# Mutating a minibinder against an HTH psq-type protein

A lone tryptophan marks one end of a leucine-rich helical site on the target, an HTH psq-type domain-containing protein from the Patescibacteria group. A 68-residue minibinder lays two helices along this site.

Target sequence: MGNTKHNFRISSEVKEQVLKRIKEDGISVTQAAQEHGISTHTIYKMLTKTVANNPTWQEVTKLKKQNQALLALVGELTVKLSQAQKKI

Starting binder: SPRNLTKGEVARFRRRSKRQALAFSRAFDDALRTNASSGATARLRSDYMRFRSDLLEEAKSASATLNQ

This is the structural model for those sequences.
């Protein structure tokens, strides 16, 4: 019977601790791998995903969506204003 | 105080609003492309929120002419 482990399954708690150590405490990826028994490949994958989840990136993306909605509103309003002027 | 907008005023409002909104769209795209700092992002957000507030106020005034 296999004790097949998902060797790279890491709890979110451990993931956060590893990323904090690298980003805030400035330890190397190699040192973090040794401290937590995780491959450097796995840590690089975590770092790649964290860039995509950057709060600054999320905020700018939200502003883009708000701006697109604003453009749509202005377009709709100006069409209605032009139509009202023509019918009068 | 609200007043009737001329055809020219409606056209200028649309063109200016679109130009400014597209400029912000490019600024947001640049911020994403260059991985802008939190400080640069905060300044861009502040500028955008002021623009958006001013534009919505103008849109409210323009909408009042539709009720006449």
């Amino acid at each position: 019977m296999g004790n097949t482990k998902h060797n790279f399954r890491i709890s979110s708690e451990v993931k956060e601790q590893v990323l904090k150590r690298i980003k805030e405490d400035g330890i190397s990826v190699t040192q973090a791998a040794q401290e937590h028994g995780i491959s450097t490949h796995t840590i690089y994958k975590m770092l790649t995903k964290t860039v995509a989840n950057n709060p600054t990136w999320q905020e700018v993306t939200k502003l883009k969506k708000q701006n697109q909605a604003l453009l749509a509103l202005v377009g709709e309003l100006t069409v209605k204003l032009s139509q009202a002027q023509k019918k009068i | 105080s609200p007043r009737n907008l001329t055809k020219g005023e409606v056209a200028r409002f649309r063109r200016r609003s679109k130009r400014q909104a597209l400029a912000f769209s490019r600024a947001f795209d640049d911020a994403l492309r260059t991985n802008a700092s939190s400080g640069a992002t905060a300044r861009l957000r502040s500028d955008y929120m002021r623009f958006r507030s001013d534009l919505l106020e103008e849109a409210k005034s323009a909408s009042a002419t539709l009720n006449q």

All structures and binding changes here are computed, not measured. Every mutation is in the binder, and each variant is compared with the baseline, the best design so far.

## K7L and L32I

In helix 1, K7 grazes target Q85, while L32 rests on target W57 and V60. Do K7L and L32I make the modelled binder less effective?

Yes, far less effective, and no reliable pose emerges. Isoleucine branches close to the backbone and may fit poorly, but either mutation could be responsible.

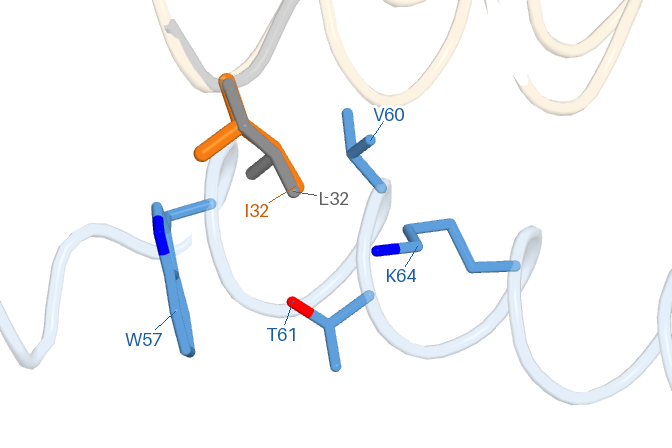
L32I near target W57, V60, T61 and K64, with the old side chain gray, the new one orange and target residues blue. Throughout, dashed lines are the polar contacts of just the one model drawn; the text goes by what most predictions agree on, which may be fewer bonds.

## F51R and S63A

In helix 2, F51 lies against target L70, and binder S63 brushes target L77. Do F51R and S63A bring stronger predicted binding?

No, predicted binding weakens sharply, leaving the pose uncertain. A charge beside the target's leucine is plausibly costly, though neither mutation is tested alone.

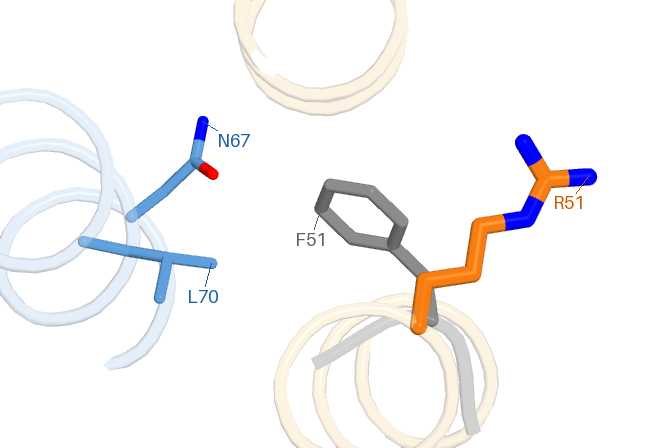
F51R beside target N67 and L70.

## V10W and L66M

Binder V10, in helix 1, meets target T78 and L81; binder L66, in helix 2, meets target K80 and L81. Which way do V10W and L66M shift predicted affinity?

Downward; affinity is expected to drop. With no dependable pose, crowding around target L81 is only a guess.

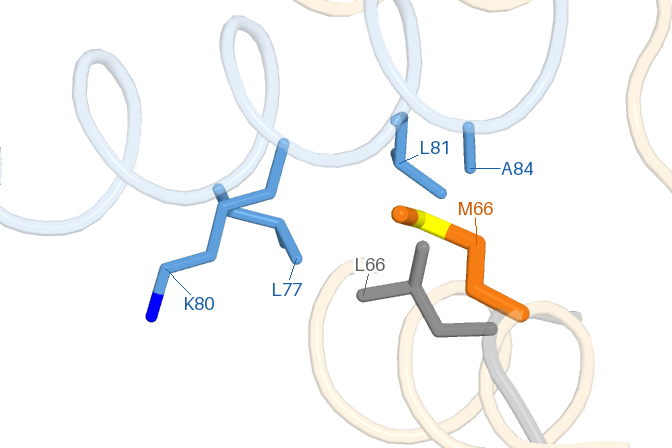
L66M near target L77, K80, L81 and A84.

## S38M and R45K

In helix 2, S38 skims target T56, while R45 touches target L63 and forms a salt bridge with E59. Does modelled binding get worse or better with S38M and R45K?

Most likely neither, so the baseline stands. M38 settles against target T56 to no evident benefit, and K45 preserves the salt bridge, suggesting that either positive side chain serves.

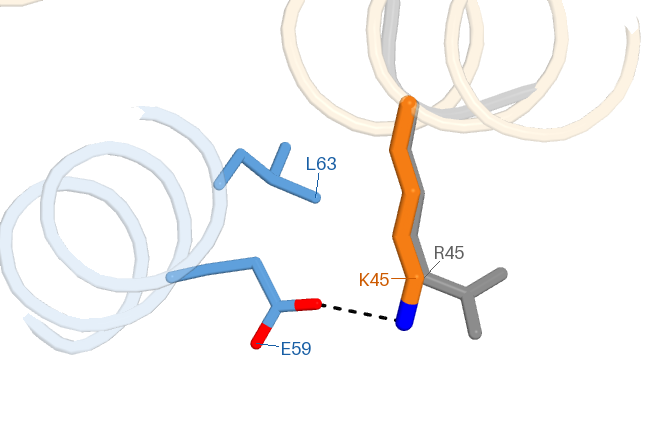
R45K beside target E59 and L63.

## L32Y

Binder L32 sits against target W57 and V60. Would you keep the L32Y variant or drop it?

Drop it; predicted binding suffers greatly. The model cannot place this binder reliably, perhaps because a broad, rigid ring does not fit where leucine does.

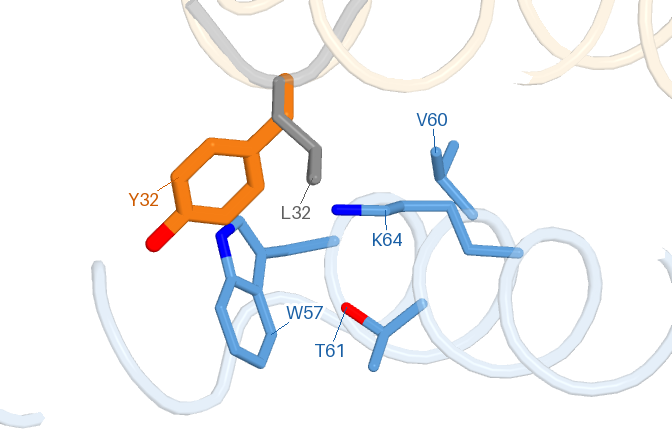
L32Y near target W57, V60, T61 and K64.

## L56M

Binder L56, in helix 2, leans on target L70. Does L56M render the modelled binder less effective?

Yes, it is predicted to be less effective. Methionine is also hydrophobic, and there is no trustworthy pose whose contacts could explain the loss.

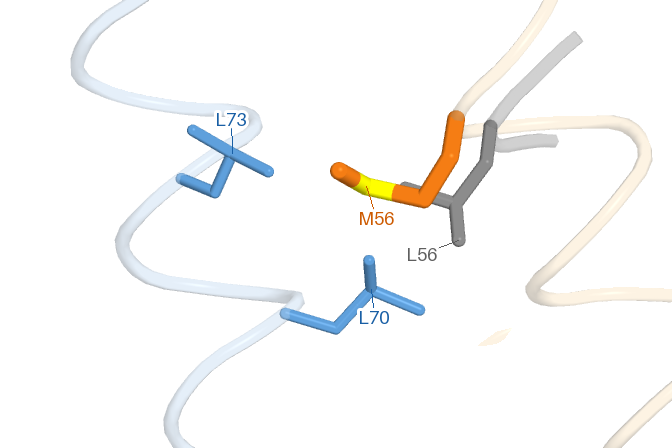
L56M beside target L70 and L73.

## V10S

Binder V10 nestles against target T78 and L81. Does V10S strengthen computed binding?

No, computed binding weakens. Serine only grazes target L81, and binder F13 loses its contact with target T78. A small polar group probably covers this patch less well.

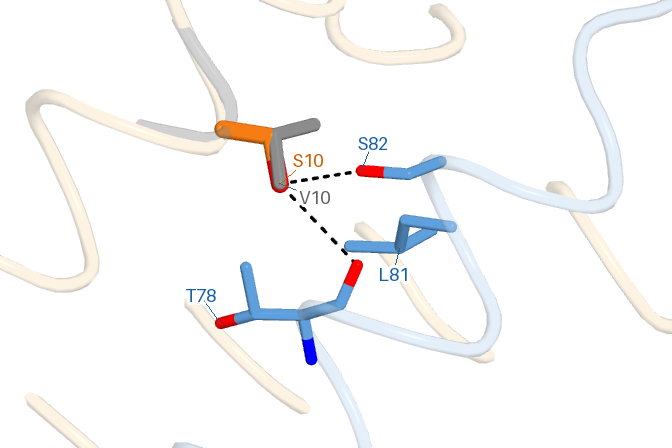
V10S near target T78, L81 and S82.

## L5Y

L5, in the binder's opening loop, makes a backbone hydrogen bond to target Q85. In which direction does L5Y move predicted affinity?

Neither; affinity is expected to hold, and leucine stays. Tyrosine keeps the bond and reaches target L81, but a contact from a flexible loop may be worth little.

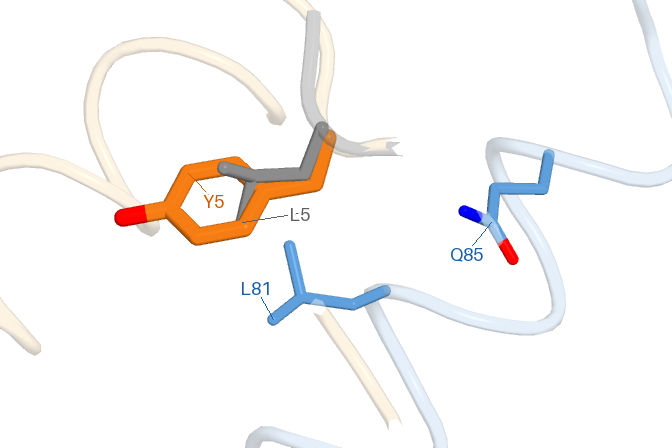
L5Y beside target L81 and Q85.

## F28K and L66W

F28, in helix 1, sits among target V60, L63, K64 and N67, while binder L66 touches target K80 and L81. Is predicted binding worse or better with F28K and L66W?

Much worse, most likely, and the pose is unresolved. Lysine could sacrifice packing and repel target K64, although the bulky tryptophan may also contribute.

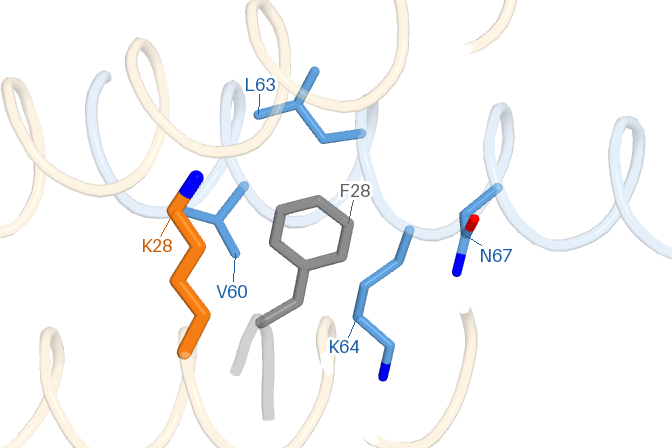
F28K among target V60, L63, K64 and N67.

## A21K

A21, in helix 1, touches target L71 and makes a backbone hydrogen bond to target N67. Should the A21K variant be kept or dropped?

Dropped; computed binding falls steeply, with no convincing pose. The helices probably approach too closely here to admit a long, charged side chain.

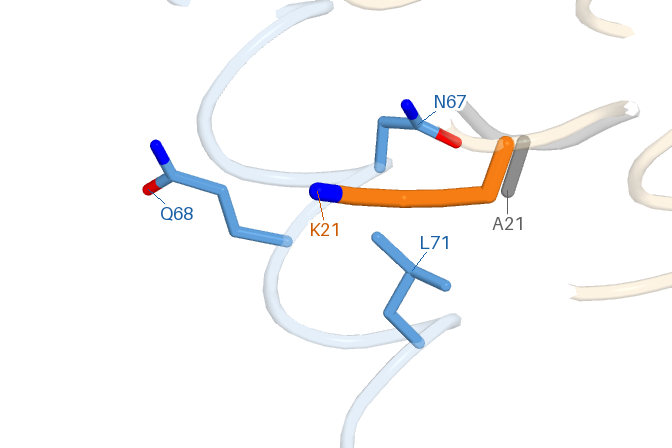
A21K near target N67, Q68 and L71.

## R45K and M49Q

In helix 2, R45 pairs with target E59 and touches L63, while M49 lightly brushes target L63 and Q66. Do R45K and M49Q make the modelled binder less effective?

No, it is predicted to be more effective, and it becomes the baseline. K45 keeps the salt bridge and Q49 hydrogen-bonds to target Q66, although binder F13 and K18 lose contact with target T78 and L71, respectively. Since R45K changes little alongside S38M, the new hydrogen bond is a plausible explanation, but M49Q is not isolated.

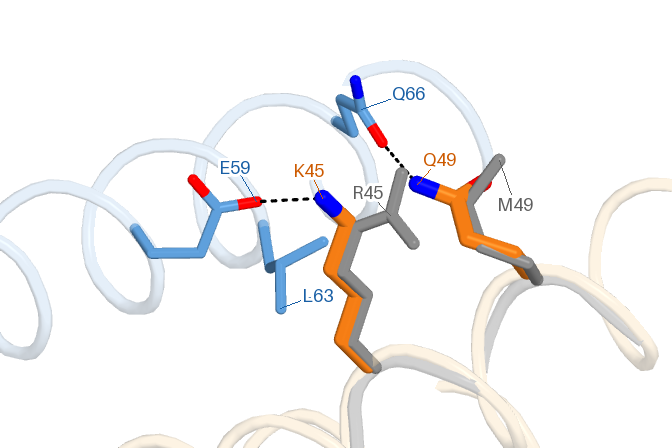
R45K and M49Q beside target E59, L63 and Q66.

## L32A

Binder L32 still covers target W57 and V60. Does L32A produce stronger predicted binding than the baseline?

No, predicted binding weakens. Alanine touches target W57 but no longer V60. That lost packing apparently outweighs the contacts that binder T6, V10 and F13 gain at the far end.

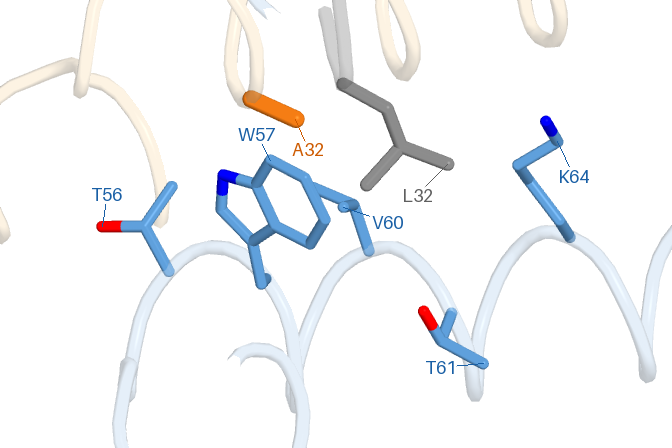
L32A near target T56, W57, V60, T61 and K64.

## L5T and F51I

Binder L5 now has no lasting target contact, whereas F51 still rests on target L70. Which way do L5T and F51I push computed affinity?

Downward; a large drop is expected, and no pose is dependable. Both variants that replace F51 fare badly, hinting that its ring matters, but each carries a second mutation.

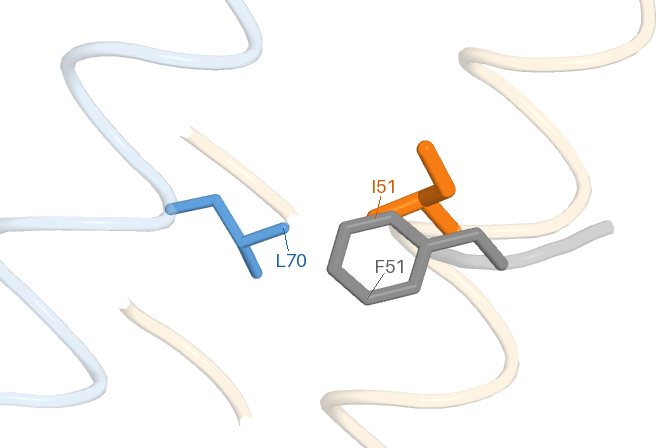
F51I beside target L70.

## L55F

Binder L55, in helix 2, contacts target L70 and V74. Does modelled binding get worse or better with L55F?

Better, most likely, so the mutation joins the baseline. Phenylalanine keeps those contacts and adds target L73. Binder K18 also gains target V74, while binder L56 leaves target L70. The larger ring probably covers this hydrophobic patch more fully.

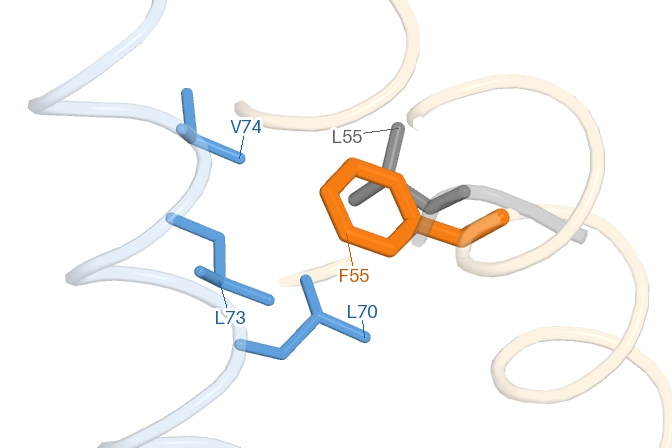
L55F against target L70, L73 and V74.

## R14L

R14, in helix 1, now lies against target L77, T78 and L81. Would you keep or drop the R14L variant?

Keep it; predicted binding improves, making this the baseline. Leucine meets target V74, L77 and T78, a largely nonpolar surface that likely prefers an uncharged partner. Binder K7 gains target L81 and a hydrogen bond to the backbone of target A84. Binder L66 reaches target L77, while binder F13 and K18 lose contacts.

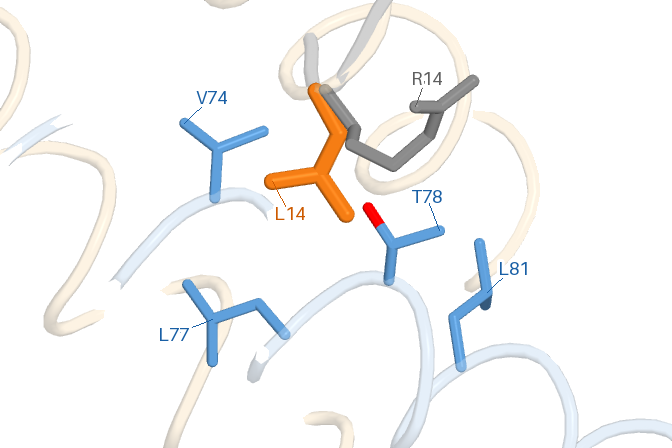
R14L near target V74, L77, T78 and L81.

## L32R

Binder L32 remains against target W57 and V60. Does L32R leave the modelled binder less effective?

No, it is predicted to be about equally effective, and leucine stays. Arginine retains those contacts, probably through its flexible hydrocarbon stem, and hydrogen-bonds to target T61. Its closeness to the positive target K64, and binder A31's lost contact with target V60, may offset that bond.

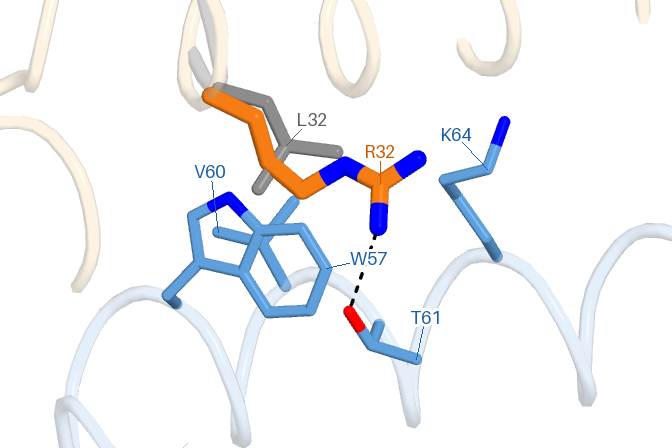
L32R near target W57, V60, T61 and K64.

## F28M and T41V

Binder F28 contacts target V60, L63, K64 and N67, and T41, in helix 2, touches target T56. Do F28M and T41V bring stronger computed binding?

No, computed binding roughly matches the baseline, which stands. Methionine reaches the same partners as the ring, and valine adds target V60 without apparent advantage.

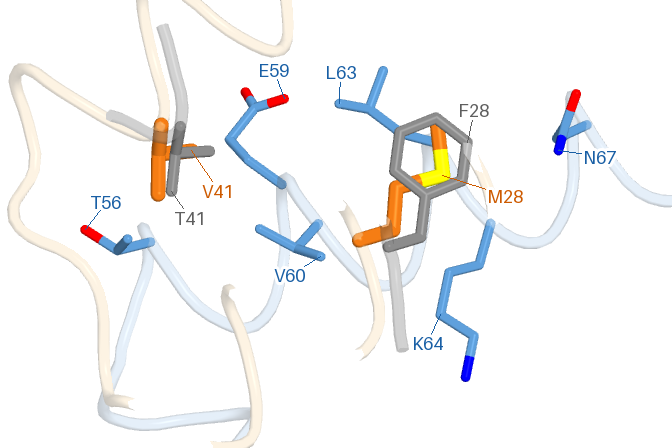
F28M and T41V near target T56, V60, L63, K64 and N67.

## F28M

With binder T41 untouched, how does F28M, in that same patch between target V60 and N67, shift predicted affinity?

In neither direction; affinity is expected to stay about level, and F28 is retained. Methionine again preserves the contacts, suggesting that hydrophobic bulk matters more here than aromaticity.

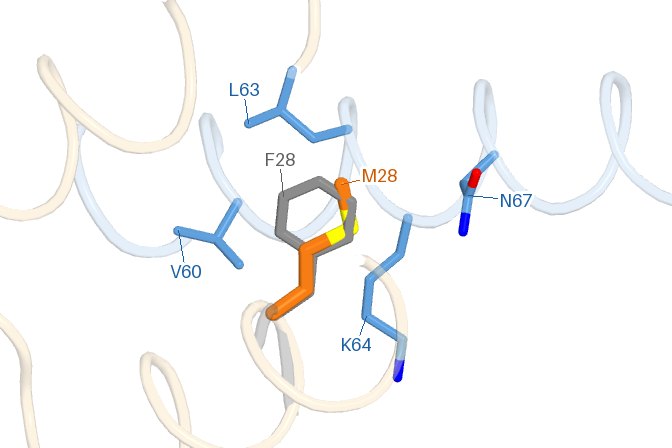
F28M among target V60, L63, K64 and N67.

## G39S

G39, in helix 2, makes no consistent contact with the target. Is modelled binding worse or better with G39S?

Most likely neither, so glycine stays. Serine also finds no regular partner, which probably explains the indifference.

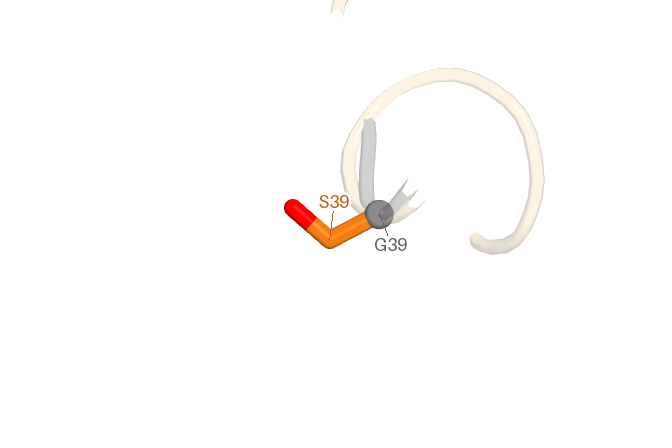
G39S, with no target residue close enough to draw.

## The best design and what the target favors

The best design carries R14L, R45K, M49Q and L55F. It is predicted to bind far better than the start, and its interface is modelled with confidence.

Final binder: SPRNLTKGEVARFLRRSKRQALAFSRAFDDALRTNASSGATARLKSDYQRFRSDFLEEAKSASATLNQ

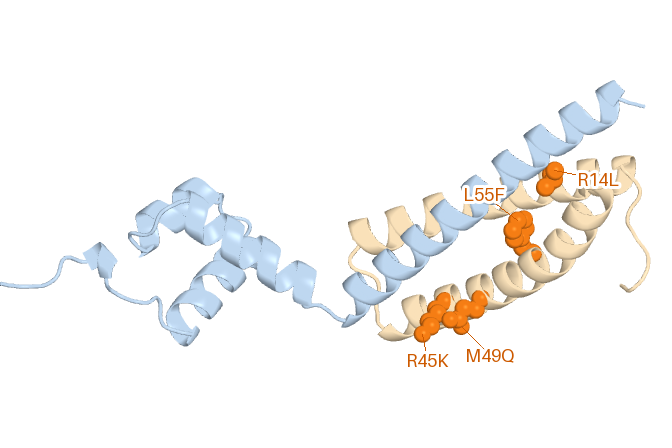
The final complex, with the target pale blue, the binder pale orange and side chains that differ from the start as orange spheres.

The predictions favor hydrophobic cover from target L70 to L81: leucine at binder position 14 and phenylalanine at 55, supported by binder F51 and L66. Near target W57 and V60, they favor phenylalanine or methionine at binder position 28, and a side chain with reach but no ring at 32, such as leucine or arginine. Between these patches, the small binder A21 appears to allow a close approach.

Polar partners complete the predicted interface: binder K45 with target E59, D29 with target K64, Q49 with target Q66, and Y48 with target N67.

The predictions discourage lysine at binder position 21, tyrosine or alanine at 32, serine at 10 and methionine at 56. Paired mutations also caution, less certainly, against replacing F51 or putting a positive charge at 28.